The binder covers a patch on a transcriptional regulator from Corynebacterium matruchotii. The patch is made of a short loop containing proline, glycine and serine, a tryptophan on the next helix, and the end of another helix further along the chain.

Target sequence: MSTREWFTNLPGSPSIKWAAETSGVDRDTISRQLKHDQLSAEIVIKLCQALGKSPVDGLVKTGHIVPEDFNGAGIIGALQRATNQQIITEAGRRMENGKTI

The binder is an antibody Fv, with each chain numbered sequentially from its first residue.

Starting design: VH: QVQLQQPGAELVKPGASVKLSCKASGYTFTKHFMHWVKQRPGRGLEWIGRINPSNDITAYNEKFKSKATLQVDKPSSTAYMQLSSLTSEDSAVYYCARSYIENPFHLDYWGQGTTLTVSS VL: QAVVTQESALTTSPGETVTLTCRSSTGAVTEKQEPNWVQEKPDHLFTGLIGGKFNRTPGVPARFSGSLIGDKAALTITGGQTEDEAIYFCALVYDMVFVFGGGTKLTVL

Backbone model:
Amino acid sequence: MSTREWFTNLPGSPSIKWAAETSGVDRDTISRQLKHDQLSAEIVIKLCQALGKSPVDGLVKTGHIVPEDFNGAGIIGALQRATNQQIITEAGRRMENGKTI
Amino acid sequence: QVQLQQPGAELVKPGASVKLSCKASGYTFTKHFMHWVKQRPGRGLEWIGRINPSNDITAYNEKFKSKATLQVDKPSSTAYMQLSSLTSEDSAVYYCARSYIENPFHLDYWGQGTTLTVSS
Amino acid sequence: QAVVTQESALTTSPGETVTLTCRSSTGAVTEKQEPNWVQEKPDHLFTGLIGGKFNRTPGVPARFSGSLIGDKAALTITGGQTEDEAIYFCALVYDMVFVFGGGTKLTVL
Repeated sequence: MSTREWFTNLPGSPSIKWAAETSGVDRDTISRQLKHDQLSAEIVIKLCQALGKSPVDGLVKTGHIVPEDFNGAGIIGALQRATNQQIITEAGRRMENGKTI
Repeated sequence: QVQLQQPGAELVKPGASVKLSCKASGYTFTKHFMHWVKQRPGRGLEWIGRINPSNDITAYNEKFKSKATLQVDKPSSTAYMQLSSLTSEDSAVYYCARSYIENPFHLDYWGQGTTLTVSS
Repeated sequence: QAVVTQESALTTSPGETVTLTCRSSTGAVTEKQEPNWVQEKPDHLFTGLIGGKFNRTPGVPARFSGSLIGDKAALTITGGQTEDEAIYFCALVYDMVFVFGGGTKLTVL
């Protein structure tokens, strides 16, 4: 997934104006980064936080972190360390929110 | 079961401020956005803004940025909206409504609304 | 500024299928506008029916479904019930802001 695709697929019909206001980075800088299929990690993190999305997932999808960087600390490692109750609690939260598991 | 409890009515004078409450129960308060919506007869519904209770990050409809302030009290699982410099145009029913953190634009549960009357 | 337009009123009968629509002044409605459908029953009883990418809120009857039809968002009630008599609002999202339609009064006779 390209960084431009990631940005346009964010929920809420995002604009560059919104991204600038949210990240504190000027519009021209964001526009120039997106033209080159980039967004700085700082911008990605701030946009994710404003939307309640995982900054780590955002950084992976925009190419700042590769899945191998986790080496057991990532999603698979967390699931392996999670208790059965933690897993059941998260599955219930997703079903309550109308998301597919 | 999920409930959003709001007082039924508030009567206030022009020029004053009011703080409307929305007490949440039946779910983890910090795992959902809280939204506020204004309803006037014949004027439909207007979205005012939202707050993420876990980090206090807010977003507002530009029309309401100078009118409304959103806050939460995590210990009591209560969301608040303060409306300032009240006029008759602020007389309306105000709802709180919840959305999913991972899907912030899906409004699922609504409070029964508070009828605000701004009257001399 | 986007203006969201709905039918002012529709009438259906029990067991019939009815479709409510939601149009935007800015152009075609797509998934990116994240259409919401909200039901209002007497005395200010609001229920979120559909949101996100046409996801039904848990507990909402399966007869309610959301879709895109042409350039509009649509709420379809398959096999309508007498208790479905209500006002139905759509909301579309533009630049992180919900914009509500005027509501459709559905009468079930």

At the outset, light CDR-L1 and CDR-L3, along with heavy CDR-H3, meet the target loop from Pro11 to Ser15, and light Met96 reaches target Trp18. The heavy chain also covers target Gln49 to Gly52. All structures and binding changes here come from a computational model, and none is measured. Each design is compared with the working design, the best one so far.

## Design 1: light Met96→Val

Light Met96, in CDR-L3, lies against target Pro11, Gly12, Pro14, Trp18 and Leu51, and shares a backbone hydrogen bond with Gly12. With Met96→Val, predicted binding comes out stronger than for the starting design.

Valine keeps that bond and the packing on Gly12, Pro14 and Trp18. Heavy Arg50 gains a hydrogen bond to the target Ala50 backbone, while light Val93 loses one to target Ser13. A compact, less flexible side chain may fit here at lower cost. This becomes the working design.

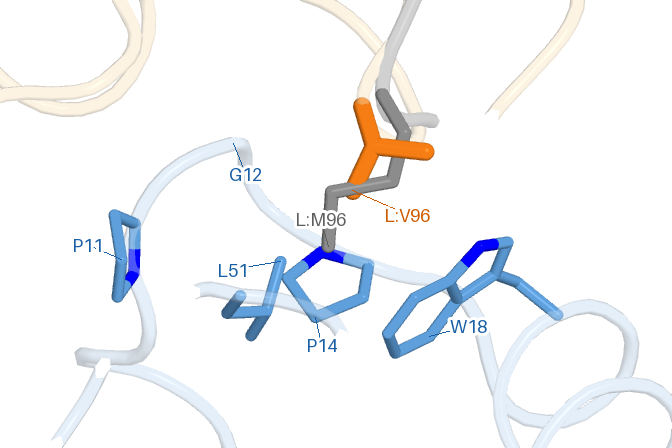
Light Met96→Val beside target Pro11, Gly12, Pro14, Trp18 and Leu51, with the old side chain gray, the new one orange and the target's residues blue. Throughout, dashed lines are the polar contacts of just the one model drawn; the text goes by what most predictions agree on, which may be fewer bonds.

## Design 2: light Val96→Ala

Light Val96 rests on target Gly12, Pro14 and Trp18. The Val96→Ala variant's affinity is estimated to be lower than that of the working design.

Alanine keeps the backbone bond but packs only against Trp18. Contacts gained elsewhere, including heavy Phe105 on target Leu51, apparently cannot compensate. A lone methyl group probably leaves this nonpolar site underfilled, and valine stays.

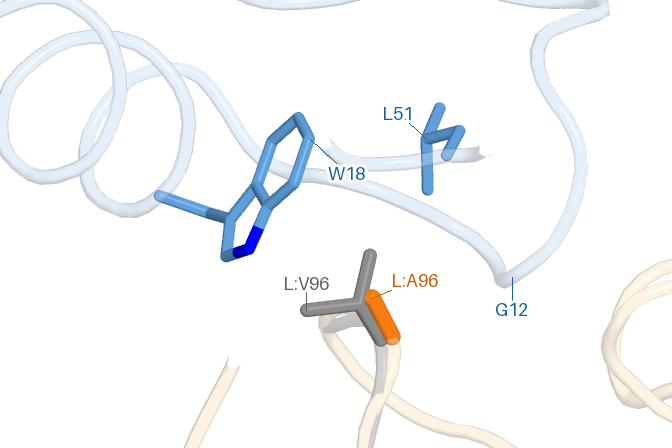
Light Val96→Ala near target Gly12, Trp18 and Leu51, with the old binder superposed on the new pose.

## Design 3: heavy Phe105→Gln

Heavy Phe105, in CDR-H3, covers target Pro11 and Gly12. Evaluated in the model, Phe105→Gln hurts binding.

Glutamine still meets Gly12 but no longer Pro11. Aromatic rings pack well against proline, and a flexible polar amide is likely a poor substitute.

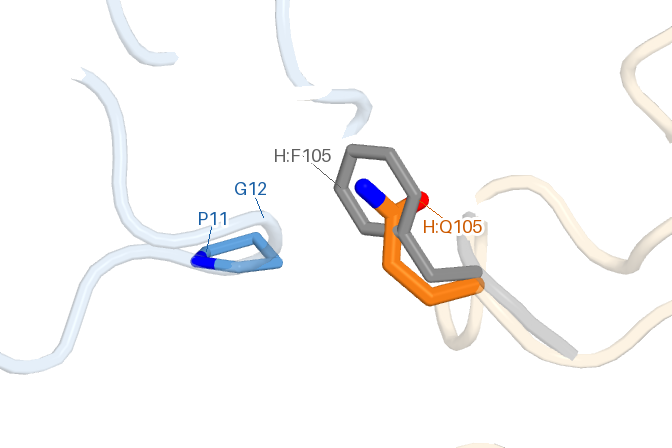
Heavy Phe105→Gln near target Pro11 and Gly12, with the old binder superposed on the new pose.

## Design 4: light Val93→Tyr + Asp95→Lys

In CDR-L3, light Val93 touches target Gly12. Light Asp95 makes backbone hydrogen bonds with target Gly12 and Ser13, and its side chain bonds to both the backbone and hydroxyl of Ser15. Introduced together, Val93→Tyr + Asp95→Lys are a large setback for predicted binding.

The model cannot place this variant reliably. Lysine cannot accept hydrogen bonds as aspartate does, and tyrosine may crowd the target loop, but their effects cannot be separated.

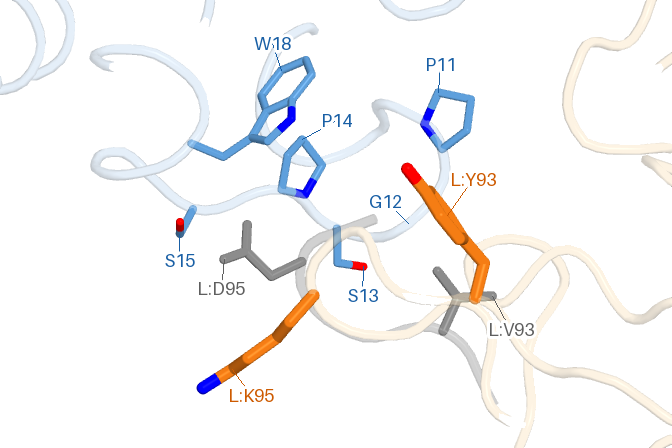
Light Val93→Tyr + Asp95→Lys beside target Pro11 to Ser15 and Trp18.

## Design 5: light Lys32→Thr + Val96→Phe

Light Lys32, in CDR-L1, hydrogen-bonds through its backbone to target Ser13, while light Val96 contacts target Gly12, Pro14 and Trp18. Predicted binding after Lys32→Thr + Val96→Phe is much weaker.

No trustworthy complex emerges. The phenyl ring may be too large for valine's place, though losing the lysine could matter as much.

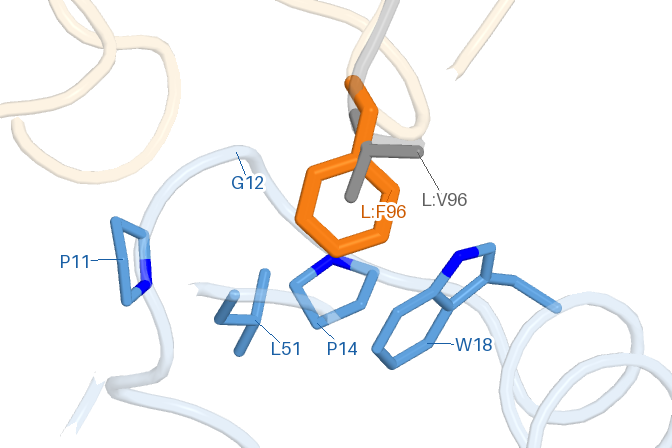
Light Val96→Phe beside target Pro11, Gly12, Pro14, Trp18 and Leu51.

## Design 6: light Asp95→Tyr

Light Asp95 ties CDR-L3 to target Gly12, Ser13 and Ser15. Changing it alone to tyrosine makes the modelled hold on the target far looser.

The binder's position becomes uncertain, so new contacts cannot be read. A bulky ring presumably cannot reproduce the short carboxylate's paired bonds to Ser15.

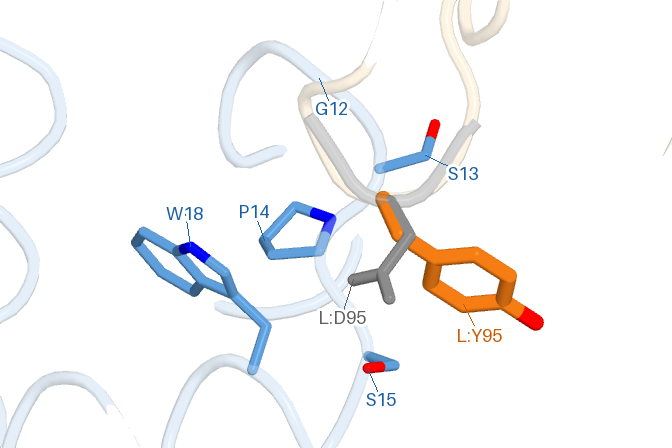
Light Asp95→Tyr, superposed on the earlier design's pose, near target Gly12 to Ser15 and Trp18.

## Design 7: heavy Phe105→Gly

Here heavy Phe105, whose ring lies over target Pro11 and Gly12, becomes glycine. With Phe105→Gly, computed binding comes out far weaker than for the working design.

The model finds no dependable arrangement. Glycine removes the packing surface and may make CDR-H3 more mobile, which would explain why it fares worse than glutamine.

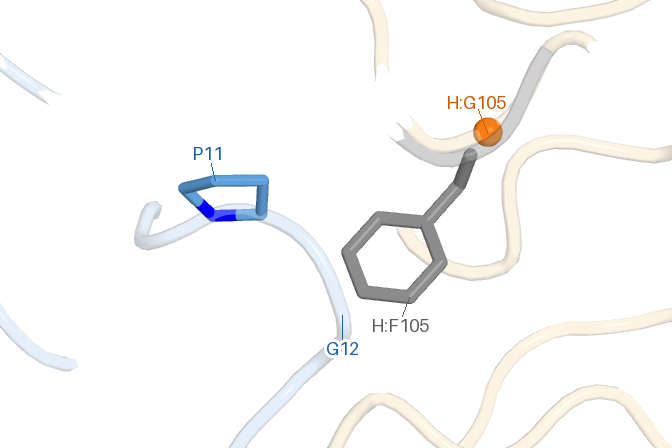
Heavy Phe105→Gly, superposed on the earlier design's pose, near target Pro11 and Gly12.

## Design 8: light Gln33→Ile

Light Gln33, in CDR-L1, only grazes target Ser13. The Gln33→Ile variant's affinity is estimated to be lower than that of the working design.

Isoleucine is just as peripheral, so the contacts do not explain the loss.

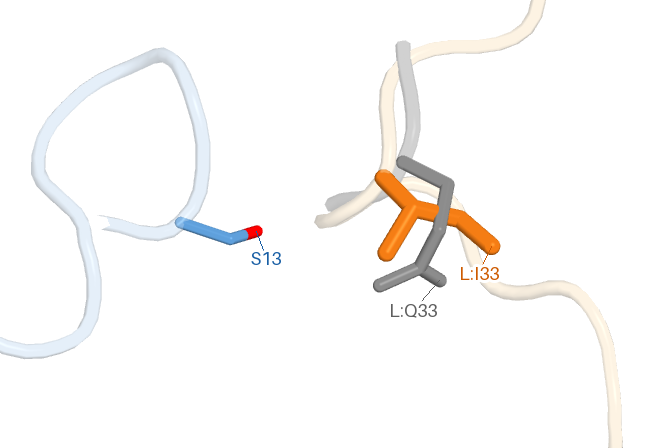
Light Gln33→Ile beside target Ser13.

## Design 9: light Val96→Tyr

Light Val96 sits against target Gly12, Pro14 and Trp18, with its backbone bonded to Gly12. Evaluated in the model, Val96→Tyr hurts binding severely.

The complex can no longer be predicted with confidence. Since this change stands alone, it supports the idea that an aromatic ring overfills the site that alanine underfills.

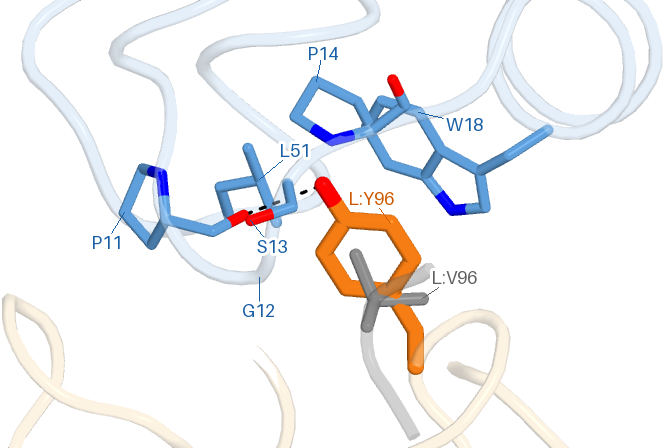
Light Val96→Tyr beside target Pro11 to Pro14, Trp18 and Leu51.

## Design 10: light Lys32→Gly + Val93→Leu

Light Lys32 bonds through its backbone to target Ser13, and light Val93 packs against target Gly12. Introduced into this binder, Lys32→Gly + Val93→Leu is a major setback for predicted binding.

Both new residues keep those contacts, but light Asp95 loses its backbone bonds to target Gly12 and Ser13. Either change might shift the light-chain loops and spoil that pairing. The working design remains that of Design 1.

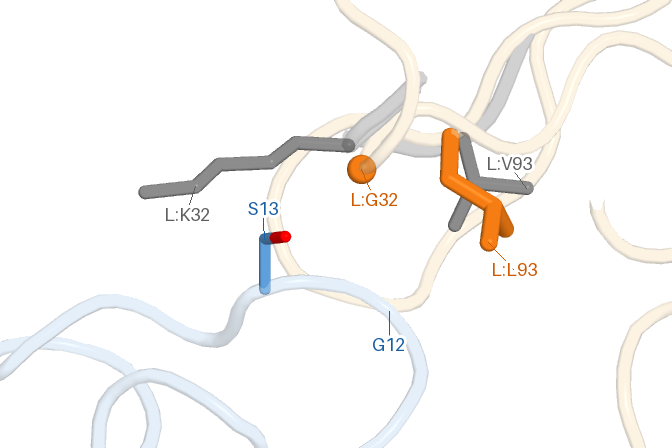
Light Lys32→Gly + Val93→Leu near target Gly12 and Ser13, with the old binder superposed on the new pose.

## Design 11: light Asp95→Leu

Light Asp95, with its hydrogen bonds to target Gly12, Ser13 and Ser15, is exchanged for a residue of similar shape. Predicted binding after Asp95→Leu is much weaker.

The model settles on no reliable placement. Leucine branches as aspartate does but has no side-chain oxygens, suggesting that shape alone is insufficient at Ser15.

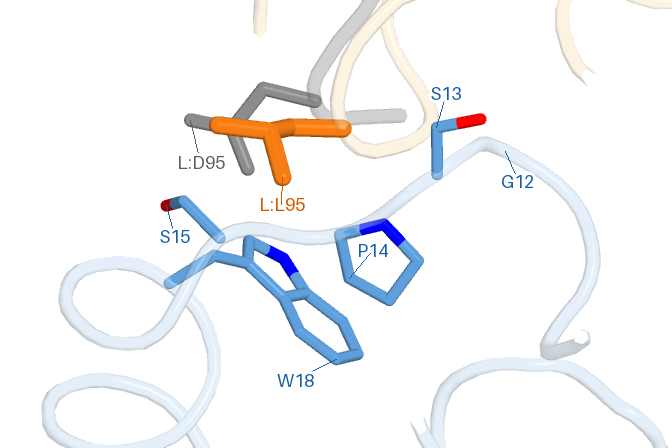
Light Asp95→Leu, superposed on the earlier design's pose, near target Gly12 to Ser15 and Trp18.

## Design 12: light Lys32→Ser

Light Lys32 meets target Ser13 through a backbone hydrogen bond. Changing it alone to serine leaves the computed grip on the target much looser.

Serine keeps that bond and adds others to target Gly12 and Ser13, and heavy Phe105 reaches target Leu51. However, light Glu34 loses its bond to the Gly12 backbone. The contacts do not readily explain so large a drop, but lysine's length or charge may help organize this edge of the interface.

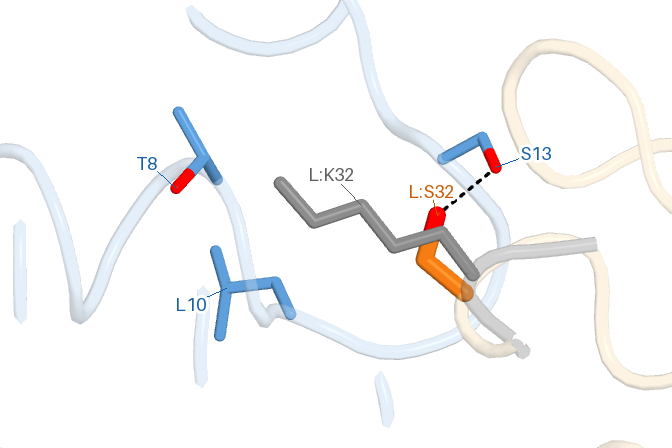
Light Lys32→Ser near target Thr8, Leu10 and Ser13, with the old binder superposed on the new pose.

## Design 13: heavy Ile57→Tyr + light Val93→Ile

Heavy Ile57, in CDR-H2, lies against target Gln49 and Ala50, while light Val93 touches target Gly12. With Ile57→Tyr + Val93→Ile, predicted binding comes out stronger than for the working design.

Tyr57 packs against Ala50, and Ile93 keeps the Gly12 contact. Heavy Asn55 gains a hydrogen bond to the target Gln49 backbone, and heavy Phe105 reaches target Leu51. Bonds from heavy Arg50 to target Ala50 and from light Asp95 to target Ser13 are lost. The heavy chain may sit better on the helix end, but neither change can be credited alone. Both enter the working design.

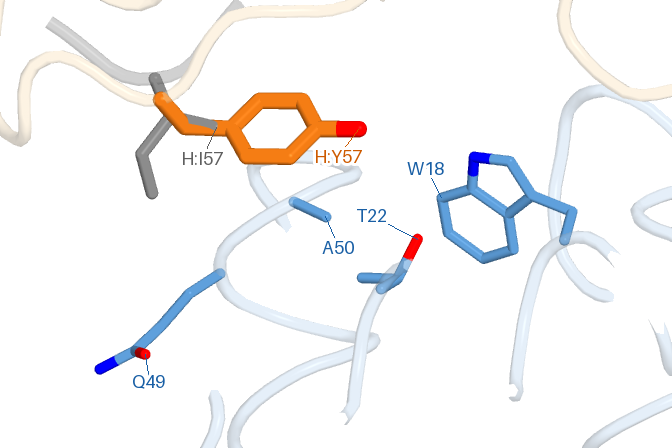
Heavy Ile57→Tyr beside target Trp18, Thr22, Gln49 and Ala50.

## Design 14: light Asp95→Gln

Light Asp95 now has a backbone bond with target Gly12 and its side-chain bonds to Ser15. The Asp95→Gln variant's affinity is estimated to be far lower than that of the working design.

Glutamine preserves the Gly12 bond and touches Ser15, but no longer hydrogen-bonds to it. Polarity alone seems insufficient, and aspartate's short reach and charge probably both matter.

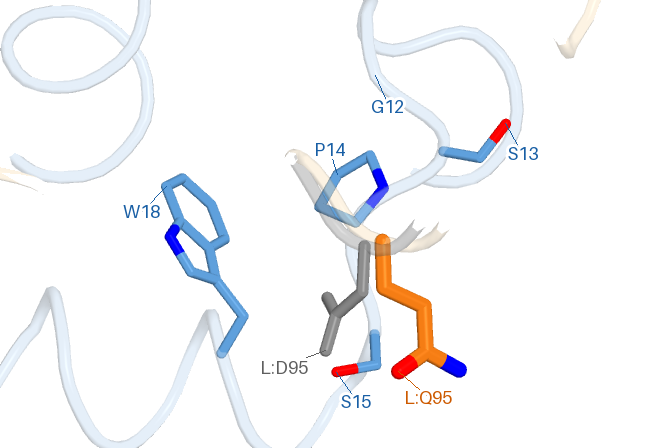
Light Asp95→Gln beside target Gly12 to Ser15 and Trp18.

## Design 15: heavy Asn52→His + light Val96→Ile

Heavy Asn52, in CDR-H2, only brushes target Gln49 and Gly52, while light Val96 packs against target Gly12, Pro14 and Trp18. Evaluated together in the model, Asn52→His + Val96→Ile hurt binding.

Histidine remains marginal and isoleucine repeats valine's contacts, so the interface offers no clear explanation. Either change could be responsible, and neither is kept.

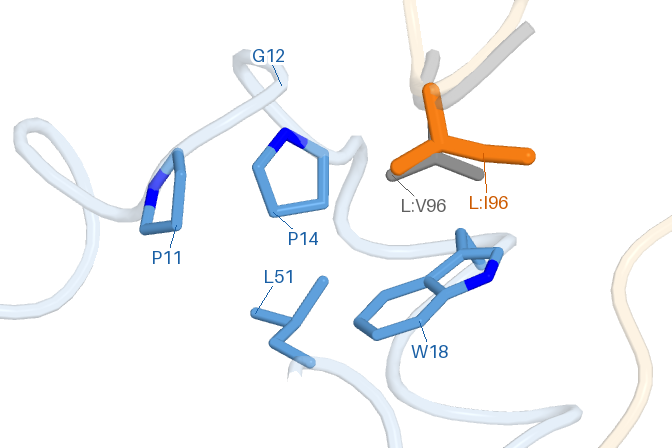
Light Val96→Ile beside target Pro11, Gly12, Pro14, Trp18 and Leu51.

## Design 16: light Val96→Tyr

Light Val96, still against target Gly12, Pro14 and Trp18, is changed to tyrosine with heavy Tyr57 and light Ile93 now present. Introduced into this binder, Val96→Tyr is a large setback for predicted binding.

Tyrosine touches the same residues but loses the backbone bond with Gly12. Light Ile93 and Asp95 also lose their Gly12 contacts, and light Lys32 its bond to target Ser13. Although the heavy chain gains contacts with target Gln49 and Leu51, the ring appears to wedge the light chain away from the loop.

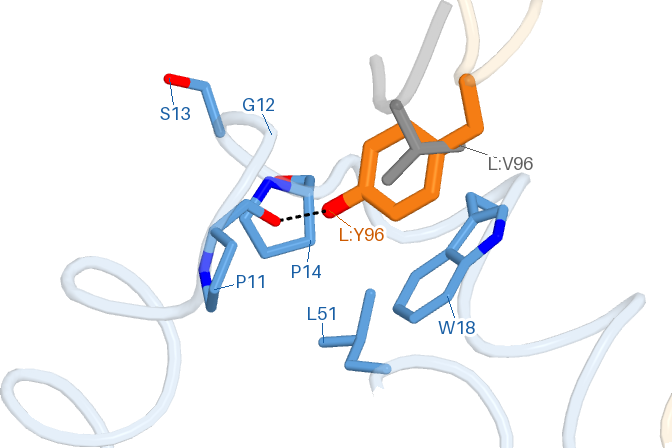
Light Val96→Tyr beside target Pro11 to Pro14, Trp18 and Leu51.

## Design 17: heavy Asn52→Tyr

Heavy Asn52 makes only glancing contact with target Gln49 and Gly52. Predicted binding after Asn52→Tyr is stronger.

Tyrosine packs against target Gly52. Glycine leaves its backbone exposed, and a broad ring can probably cover a surface that asparagine and the smaller histidine hardly reach. The change is kept.

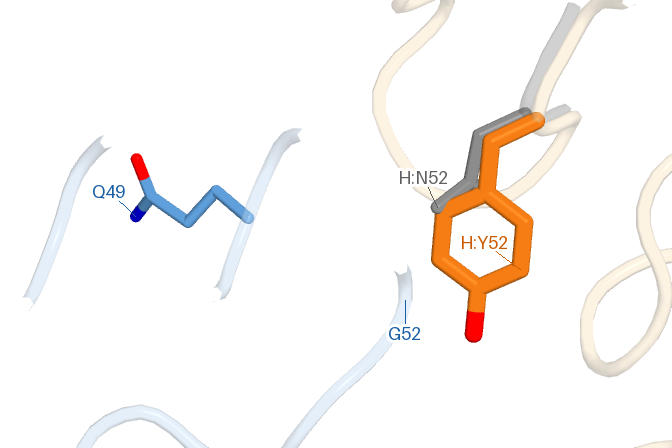
Heavy Asn52→Tyr beside target Gln49 and Gly52.

## What the target asks of a binder

Design 17 is the best overall, carrying heavy Asn52→Tyr + Ile57→Tyr and light Val93→Ile + Met96→Val. Its interface is modelled with confidence, and its predicted binding is far stronger than that of the starting design.

Final design: VH: QVQLQQPGAELVKPGASVKLSCKASGYTFTKHFMHWVKQRPGRGLEWIGRIYPSNDYTAYNEKFKSKATLQVDKPSSTAYMQLSSLTSEDSAVYYCARSYIENPFHLDYWGQGTTLTVSS VL: QAVVTQESALTTSPGETVTLTCRSSTGAVTEKQEPNWVQEKPDHLFTGLIGGKFNRTPGVPARFSGSLIGDKAALTITGGQTEDEAIYFCALIYDVVFVFGGGTKLTVL

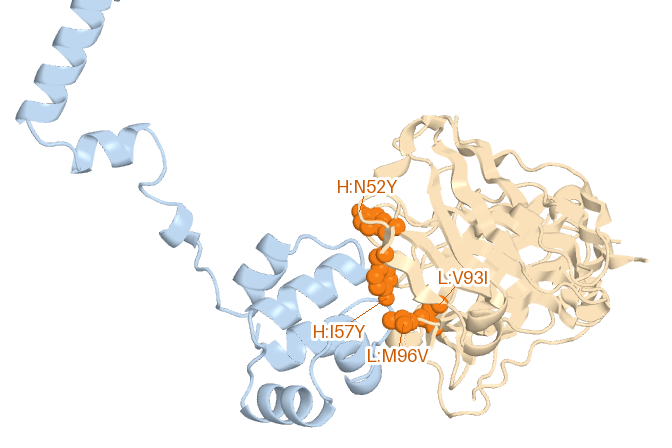
The final complex, with the target pale blue, the binder pale orange and the side chains that differ from the start as orange spheres.

On the target loop from Pro11 to Ser15, the predictions favor a close fit held by hydrogen bonds. They call for aspartate at light 95 to engage Ser15, and compact, nonpolar valine at light 96 against Gly12, Pro14 and Trp18. They also favor keeping light Gln33 and Lys32, the latter bonding to target Thr8 and Ser13 in the final model. Light Glu34, never varied, bonds to Gly12, and light Ile93 packs against it.

On the heavy side, the predictions favor aromatic rings: Phe105 over target Pro11, Gly12 and Leu51, and Tyr52 over target Gly52. Heavy Tyr57 suits target Ala50, although its benefit is seen only together with light Ile93.

The changes to avoid, by these predictions, are replacing light Asp95, shortening light Lys32, removing the ring of heavy Phe105, and putting alanine or an aromatic residue at light 96. Added bulk is favored at the target's helix end, provided the light chain's hydrogen bonds to Gly12 and Ser15 stay intact.